The site on this target, a (2Fe-2S) ferredoxin domain-containing protein from a Leptospiraceae bacterium, poses a problem of mixed charge. It is a largely helical surface, with an adjoining loop and strand, where lysines and arginines lie close to glutamates and exposed hydrophobic side chains are few. A binder has to satisfy these polar groups well enough to repay the cost of displacing their water.

Target sequence: MENYYESHIFVCENQREPGKRISCGNQNSLEIRNYLKSEVKGRGLSKKIRINSSGCLDRCEEGPVLVAYPKGDWFCIHNLEEAERFLENYVYSENKESISNLELKKTRE

Starting nanobody (VHH): QVQLVESGGGLVQAGDSLRLSCAASGRTDSIGNMAWFRQAPGKEREFVAAILSYSGSTYYADSVRGRFTISKDNAKNTVNLRMNSLKSEDTAIYYCAAESFDSDGDGESASGYDYWGQGTQVTVSS

This is the structural model for those sequences.
């Protein structure tokens, strides 16, 4: 079955007040989302790859998190270097094992 | 709440060089990739060059590759276009453009940019 996007990525941008439960927005997830989106647009790939912000994805303690569809893979991306590796090795190619240290479990154990 | 102002246009002879500048002001922390477009009389606005806000990667239209160089100065929020070996076909109004992080078009499309300057005229006489 063909998908509307080849990769559809949701970046958690939930932000809570200081002193509350940790949140992705307070861990710089907005910069991560902006980076991913600007790089994809600049390469002319917006029809194939979609970057969206989301609210809380209920994994904030493992954050900053994103999830990528259609595969349902989860990642923690802390900075722009890790975001670049995510694009190059996961989004643009099929080399997920090179960034396995960024991957989060897909299931509860 | 972003303003873009181009400068550096003028009348030059074929083979000359010219440097355009685009100064951004206002909420400049909300802008992403920046680009130059141009529009000759009777033609549609066309892509010239872009620079990506985070990586600094540059992209050029085939008609200018090798002759034009886009660069940016983040400290001054300025994007420059150095134009070498100018031809009469380069005669146009040159526009600076910037994306907001909410815009959705691709970087070679005018629809990818939300903020536009008023343009600066470049005229190349043969």
């Amino acid at each position: 079955m063909e998908n509307y996007y080849e990769s559809h990525i949701f970046v958690c941008e939930n932000q809570r007040e200081p002193g509350k439960r940790i949140s992705c927005g307070n861990q710089n997830s907005l910069e991560i989302r902006n980076y991913l989106k600007s790089e994809v647009k600049g390469r002319g790939l917006s029809k194939k790859i979609r970057i969206n912000s989301s609210g809380c994805l209920d994994r904030c303690e493992e954050g900053p998190v994103l999830v990528a569809y259609p595969k349902g893979d989860w990642f923690c991306i802390h900075n722009l270097e890790e975001a670049e590796r995510f694009l190059e090795n996961y989004v643009y190619s099929e080399n997920k094992e090179s960034i396995s240290n960024l991957e989060l479990k897909k299931t509860r154990e | 709440q972003v303003q873009l102002v181009e400068s550096g246009g003028g009348l030059v002879q074929a083979g000359d060089s010219l440097r355009l500048s685009c100064a951004a002001s206002g909420r400049t922390d909300s802008i992403g990739n920046m680009a130059w477009f141009r529009q000759a009389p009777g033609k549609e606005r066309e892509f010239v060059a872009a620079i990506l806000s985070y990586s600094g990667s540059t992209y050029y239209a085939d008609s200018v590759r090798g002759r034009f160089t886009i660069s940016k100065d983040n400290a001054k929020n300025t994007v420059n276009l150095r134009m070498n070996s100018l031809k009469s076909e380069d005669t146009a109004i040159y526009y600076c453009a910037a994306e907001s992080f909410d815009s959705d078009g691709d970087g070679e499309s005018a629809s990818g940019y939300d903020y536009w300057g008023q343009g600066t005229q470049v005229t190349v006489s043969s």

All structures and binding outcomes here come from computation, and none has been tested in an assay. Numbering runs sequentially along each chain, without an antibody scheme. Substitutions are always in the binder, each design being built on the current lead and compared with it.

In the starting model, CDR1 meets target Ser38, and CDR2 lies over target Asn34, Tyr35, Glu39 and Gly42. The acidic CDR3 faces target Arg33, Lys37, Lys41 and Arg50.

## Design 1

With Asn33 to Ile, the binder is predicted to grip the target worse. Asn33 hydrogen-bonds to the backbone of target Ser38, whereas Ile rests against target Lys41. Binder Glu99 also loses its hydrogen bond to Ser38, and the new nonpolar contact apparently cannot repay these losses. The starting design remains the lead.

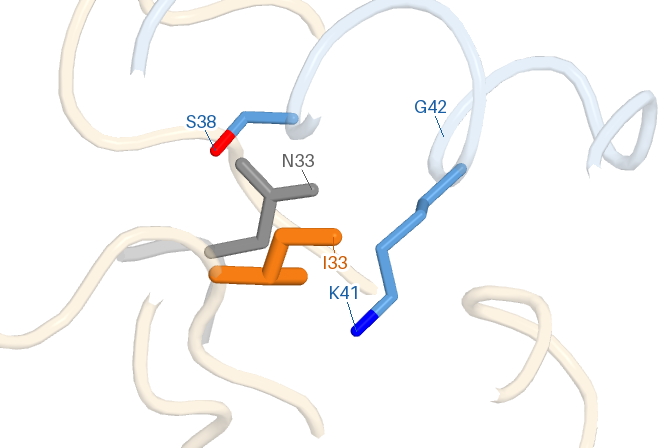
Asn33 to Ile beside target Ser38, Lys41 and Gly42, with the old side chain gray, the new one orange and target residues blue. In every panel, a dashed line is a polar contact in that particular model; the text counts only contacts that most of the models share.

## Design 2

Under Tyr54 to Leu, Glu99 to Asp and Ser100 to Thr, predicted binding is better. Leu54 still covers target Asn34 and Tyr35 but no longer reaches Leu80. The shorter Asp99 keeps the salt bridge to target Lys41 while releasing Ser38, and Thr100 makes no lasting contact. Backbone hydrogen bonds also shift along CDR3. No single substitution can be credited, and all three enter the current lead.

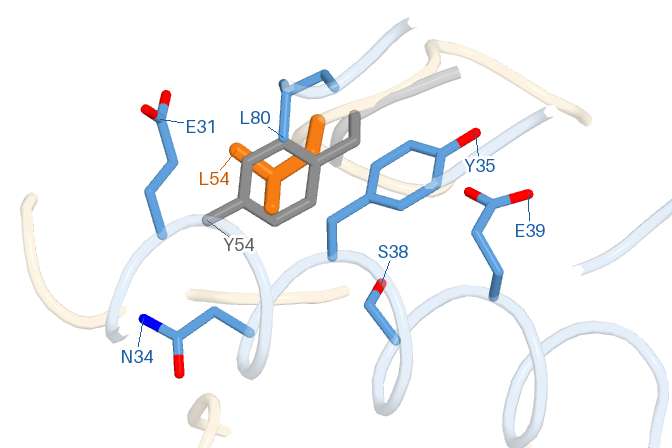
Tyr54 to Leu near target Asn34, Tyr35 and Leu80.

## Design 3

Ser57 to Lys and Gly112 to Leu are modeled together and appear to enhance binding. Ser57 only grazes target Glu39, but the long, positive Lys forms salt bridges with target Glu39 and Glu84. Leu112 gives up the glycine's backbone hydrogen bond to target Lys41 and merely brushes it. Charge pairing is the likelier source of the gain, though it is not isolated. Both are carried forward.

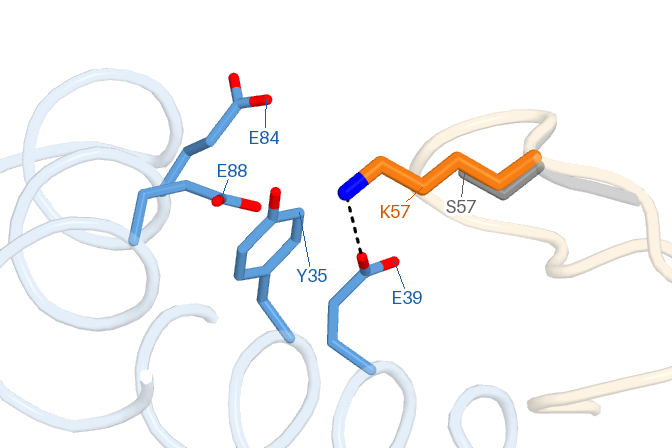
Ser57 to Lys among target Tyr35, Glu39, Glu84 and Glu88.

## Design 4

The Asp104 to Pro variant should bind far less tightly than the current lead. Asp104 forms salt bridges with target Lys37 and Arg50. Proline removes that charge and restricts the backbone, either of which could explain why the model no longer places the binder reliably. The lead is unchanged.

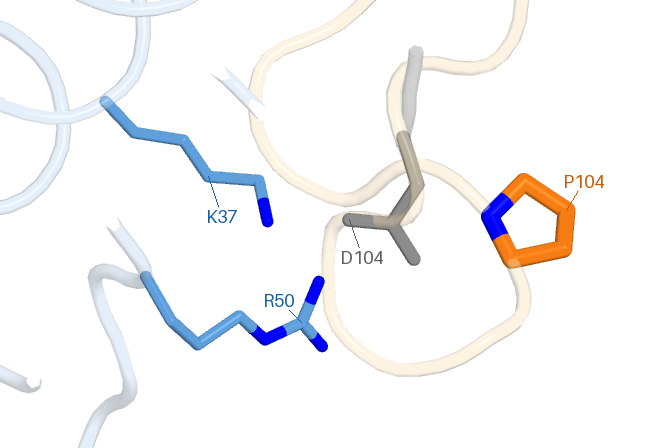
Asp104 to Pro, overlaid on the earlier design's pose, near target Lys37 and Arg50.

## Design 5

Placed in the current lead, Leu52 to Glu, Tyr59 to Phe and Asp104 to Leu shift predicted binding very unfavorably. No dependable complex emerges, so only the old contacts offer clues. Leu52 lies against target Glu39, where another acid could be repelled. Position 59, over target Gly42 and Arg43, loses its hydroxyl, and position 104 again loses its charge. None is kept.

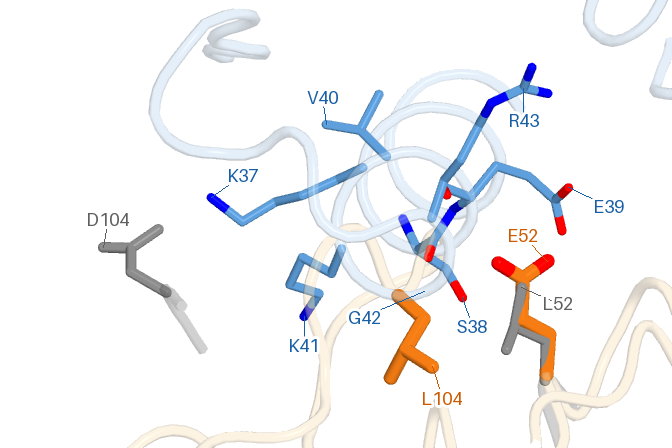
Asp104 to Leu and Leu52 to Glu, overlaid on the earlier design's pose, near target Lys37, Glu39 and Gly42.

## Design 6

When introduced together, Asn33 to Glu and Thr100 to Gly are predicted to impair binding severely. In the lead, Asn33 hydrogen-bonds to target Ser38 and the Thr100 backbone to target Lys41. The variant's placement is uncertain. Glycine may loosen CDR3, but the cause is unresolved and both are dropped.

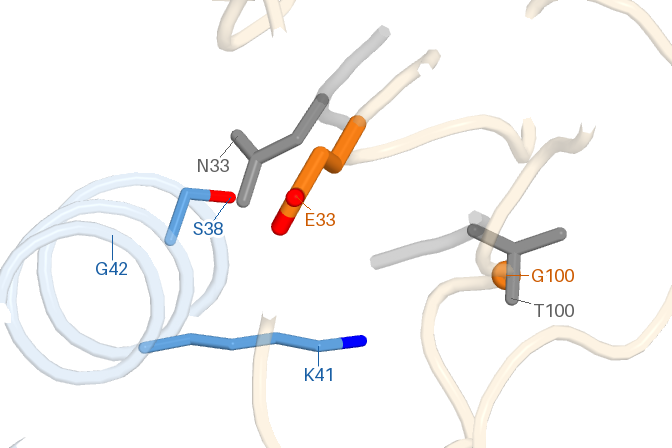
Asn33 to Glu and Thr100 to Gly near target Ser38, Lys41 and Gly42.

## Design 7

With Ser55 to Phe and Phe101 to Trp, the modeled grip is far worse. Phe55 exchanges a hydrogen bond to target Glu39 for contact with target Tyr35 and Leu80, while binder Leu52 and Leu54 each lose some packing. Trp101 keeps the old contacts with target Arg33, Asn34 and Ser38. Bulk at position 55 may displace CDR2. The lead stands.

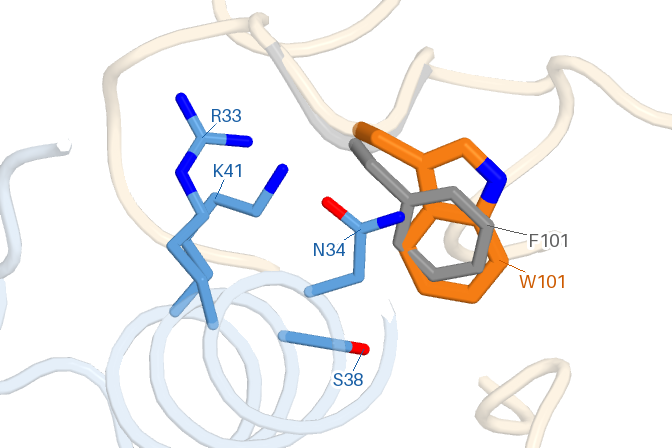
Phe101 to Trp beside target Arg33, Asn34, Ser38 and Lys41.

## Design 8

Under Gly32 to Asp, Leu54 to Met and Asp99 to Leu, computed binding is far worse. Asp32 gains a hydrogen bond to target Ser38 and a salt bridge to target Lys41, and Met54 extends to target Leu80. However, Leu99 abandons its own bridge to Lys41, and binder Asn33 lets go of Ser38. An acid at 32 apparently cannot replace the one at 99 in this combination, which is discarded.

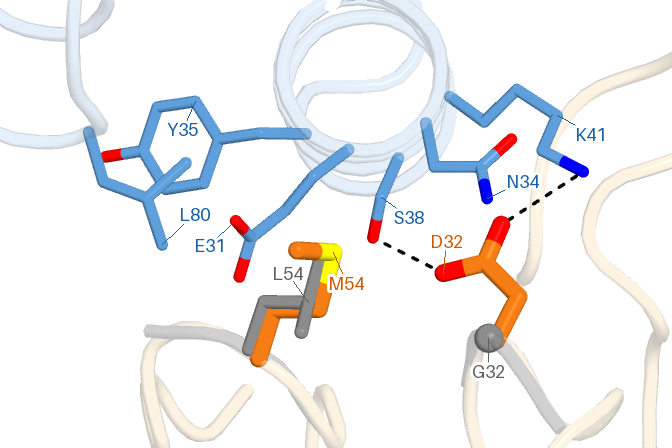
Leu54 to Met and Gly32 to Asp near target Tyr35, Ser38, Lys41 and Leu80.

## Design 9

Modeled together, Gly32 to Ser, Leu54 to Val and Phe101 to Ser appear to impair binding. Ser32 adds a hydrogen bond to target Ser38, but Val54 falls short of target Asn34 and Ser101 no longer covers Ser38. The smaller side chains probably leave the helix less well buried. The lead is retained.

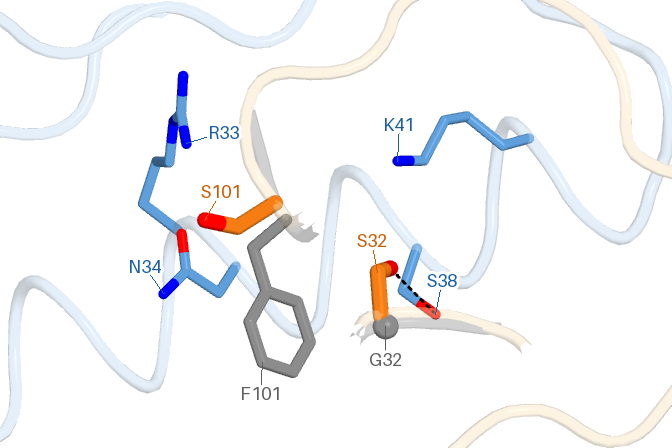
Phe101 to Ser and Gly32 to Ser near target Arg33, Asn34, Ser38 and Lys41.

## Design 10

The variant with Asn33 to Asp, Leu52 to His and Leu54 to Ile should bind much less tightly than the current lead. It alters side chains that meet target Ser38, Glu39, Gly42, Asn34 and Tyr35, and the model finds no convincing arrangement. Reshaping both leucines may spoil the fit of CDR2. It is set aside.

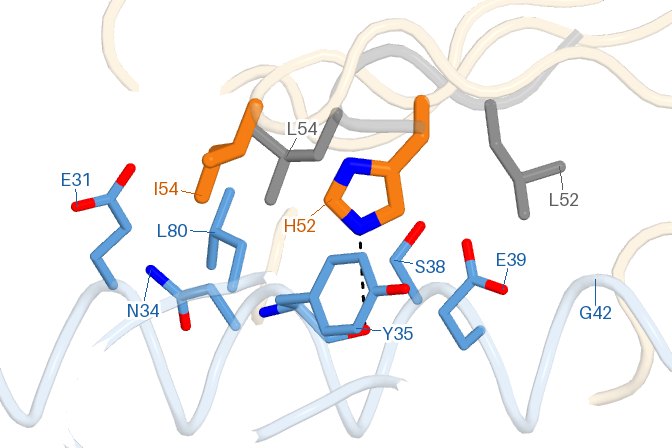
Leu52 to His and Leu54 to Ile near target Asn34, Tyr35, Glu39 and Gly42.

## Design 11

Ser55 to Thr, Phe101 to Tyr and Gly105 to Ser move predicted binding sharply downward, leaving the binder's position in doubt. The Gly105 backbone hydrogen-bonds to target Ser46, perhaps in a conformation that favors glycine, and a branched Thr55 might disturb the bond to target Glu39. The contacts cannot identify a cause, and none is kept.

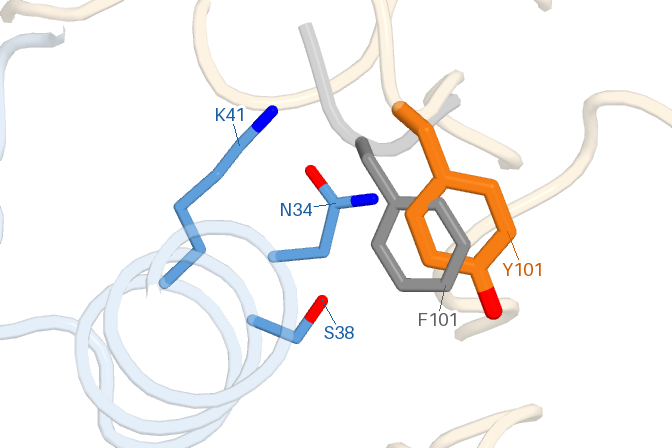
Phe101 to Tyr beside target Asn34, Ser38 and Lys41.

## Design 12

When introduced into the current lead, Asn33 to Ile improves predicted binding. As in design 1, Ile trades hydrogen bonding with target Ser38 for packing against target Lys41. This time binder Leu112 also settles against that lysine, and Asp99 has no bond to Ser38 to lose. The two nonpolar side chains plausibly shelter the lysine's hydrocarbon stem together, which would explain the reversal. This becomes the current lead.

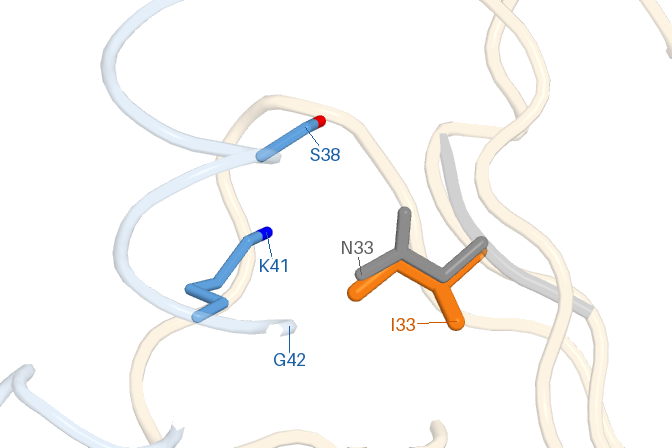
Asn33 to Ile beside target Ser38, Lys41 and Gly42.

## Design 13

With Lys57 to Val and Phe101 to Pro, the expected grip is far worse. Val57 forfeits the salt bridges to target Glu39 and Glu84. Pro101 keeps backbone hydrogen bonding but leaves target Asn34, as does binder Leu54. Lost charge pairing and lost packing may both contribute. Neither substitution is retained.

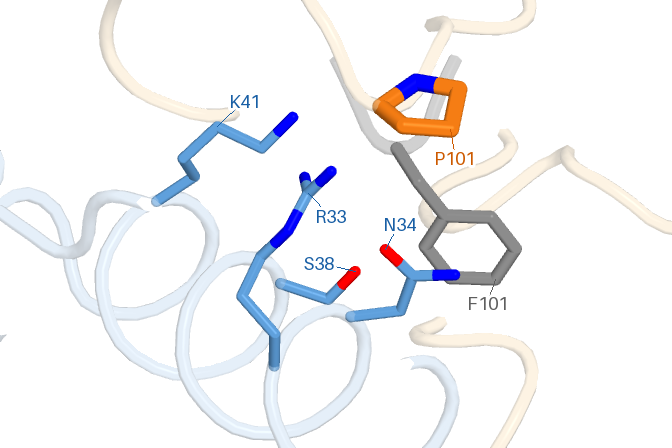
Phe101 to Pro near target Arg33, Asn34, Ser38 and Lys41.

## Design 14

Under Tyr59 to Thr and Gly107 to Trp, predicted binding is far worse. Thr59 cannot reach target Gly42 and Arg43 as the ring does. Trp107 contacts and hydrogen-bonds to Gly42, but the glycine's backbone pairing with target Lys41 disappears. The new contact seems a poor replacement, and the lead stands.

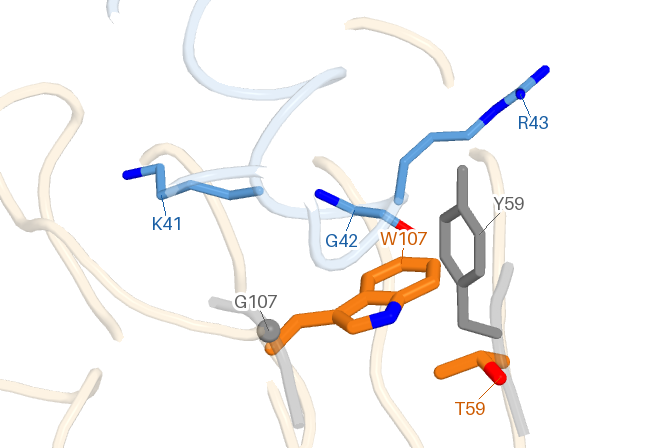
Gly107 to Trp and Tyr59 to Thr near target Lys41, Gly42 and Arg43.

## Design 15

Tyr59 to Phe and Asp104 to Arg, modeled as a pair, appear to impair binding greatly. Phe59 keeps target Gly42 but loses Arg43. Arg104 replaces the salt bridges with a positive charge next to target Arg50, and binder Gly105 and Asp106 lose hydrogen bonds to the target loop at Leu45 and Ser46. Repulsion probably pushes this stretch of CDR3 away. Both are dropped.

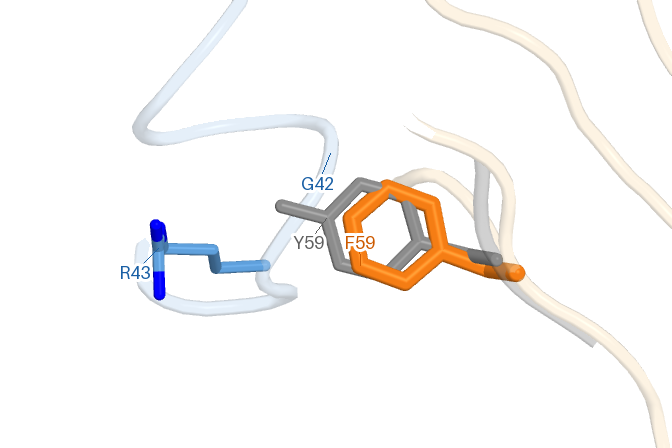
Tyr59 to Phe beside target Gly42 and Arg43.

## Design 16

The Phe101 to Tyr variant should bind about as well as the current lead. The ring still lies against target Asn34, although the backbone hydrogen bond to target Arg33 is lost. The hydroxyl seems tolerated, which hints that the other substitutions mattered more in design 11. With no gain, Phe101 stays.

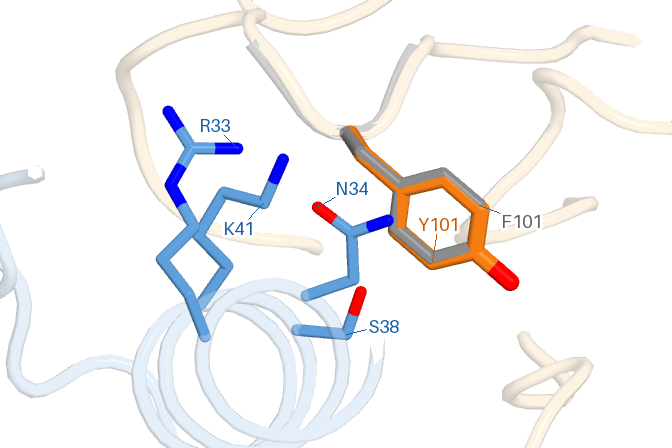
Phe101 to Tyr near target Arg33, Asn34, Ser38 and Lys41.

## Design 17

Placed in the current lead, Ser55 to Met, Phe101 to Trp and Asp106 to His shift computed binding very unfavorably. Met55 swaps the hydrogen bond to target Glu39 for contact with target Tyr35 and Leu80, and Trp101 stays on target Asn34. His106 loses the aspartate's hydrogen bonds to target Leu45 and Ser46, while binder Asp102 loses its salt bridge to target Arg33. Added packing apparently cannot offset these polar losses, and the lead is unchanged.

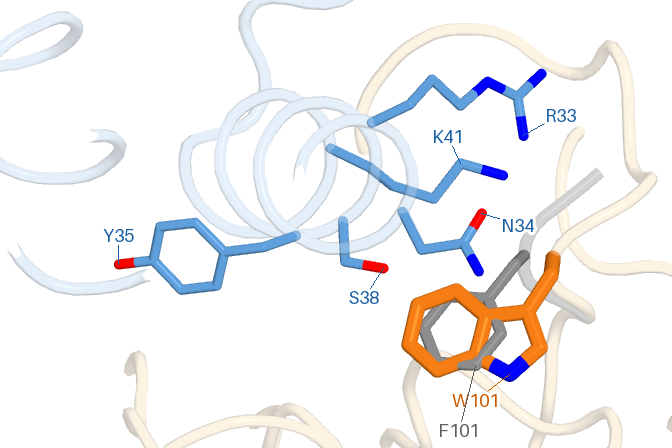
Phe101 to Trp near target Arg33, Asn34, Tyr35, Ser38 and Lys41.

## Design 18

When introduced together, Leu52 to Met and Asp99 to Leu severely impair predicted binding, and no trustworthy complex results. Met52 is a fairly conservative change over target Glu39 and Gly42. Leu99 removes the acid paired with target Lys41, as in design 8, making it the likelier cause. Neither is kept.

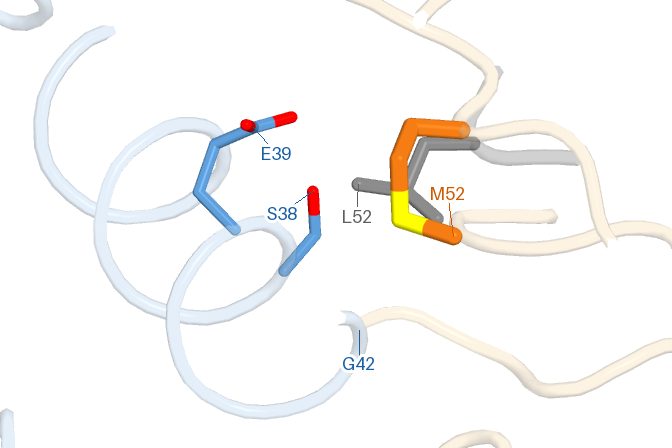
Leu52 to Met near target Ser38, Glu39 and Gly42.

## Design 19

With Leu54 to Phe, Asp99 to Glu and Asp104 to Phe, the modeled grip is far worse and the binder's placement unreliable. The starting design accommodates an aromatic at 54 and Glu at 99, so suspicion falls on losing the Asp104 salt bridges to target Lys37 and Arg50. The lead stands.

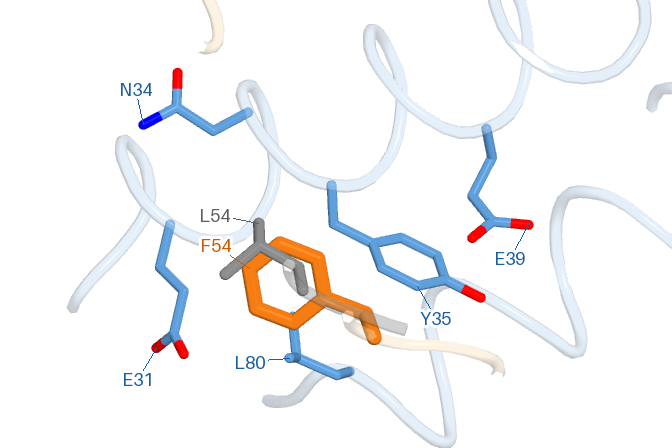
Leu54 to Phe near target Asn34, Tyr35, Glu39 and Leu80.

## What this target wants

The best overall is design 12, which has a confidently modeled interface and far better predicted binding than the start. It carries Asn33 to Ile, Tyr54 to Leu, Ser57 to Lys, Glu99 to Asp, Ser100 to Thr and Gly112 to Leu.

Final sequence: QVQLVESGGGLVQAGDSLRLSCAASGRTDSIGIMAWFRQAPGKEREFVAAILSLSGKTYYADSVRGRFTISKDNAKNTVNLRMNSLKSEDTAIYYCAADTFDSDGDGESASLYDYWGQGTQVTVSS

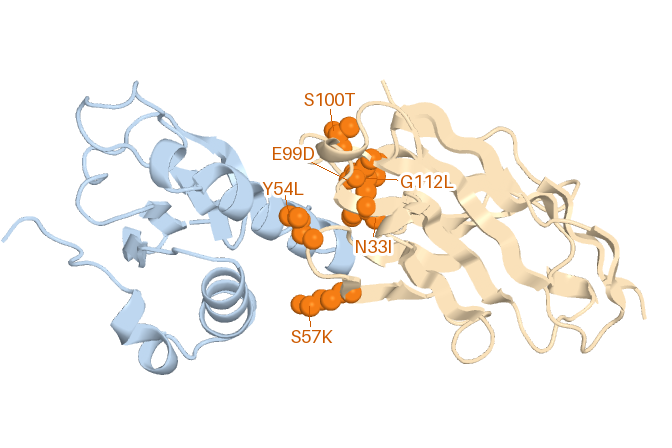
The final complex, with the target pale blue, the binder pale orange and side chains that differ from the start as orange spheres.

The predictions favor a binder that matches charge patch by patch. CDR3 supplies acids: Asp99 for target Lys41, Asp102 for target Arg33, and Asp104 for target Lys37 and Arg50. CDR2 supplies Lys57 for target Glu39 and Glu84. Target Lys41 is central, accepting backbone hydrogen bonds from CDR3 and nonpolar cover from binder Ile33 and Leu112, although Ile33 is favored only in the later background.

Along the helix, the models favor the binder's leucines at 52 and 54, Tyr59 over target Gly42 and Arg43, and Phe or Tyr at 101 against target Asn34. Small binder residues complete the polar fit: Ser55 for target Glu39, Asp106 for the loop around target Ser46, and glycines at 105 and 107.

The predictions disfavor removing the acid at 99 or 104, putting positive charge beside target Arg50, and trading hydrogen bonds at 55, 106 or 107 for bulk. Apart from Asp104 to Pro, these warnings rest on combined substitutions, so each position's share remains an inference.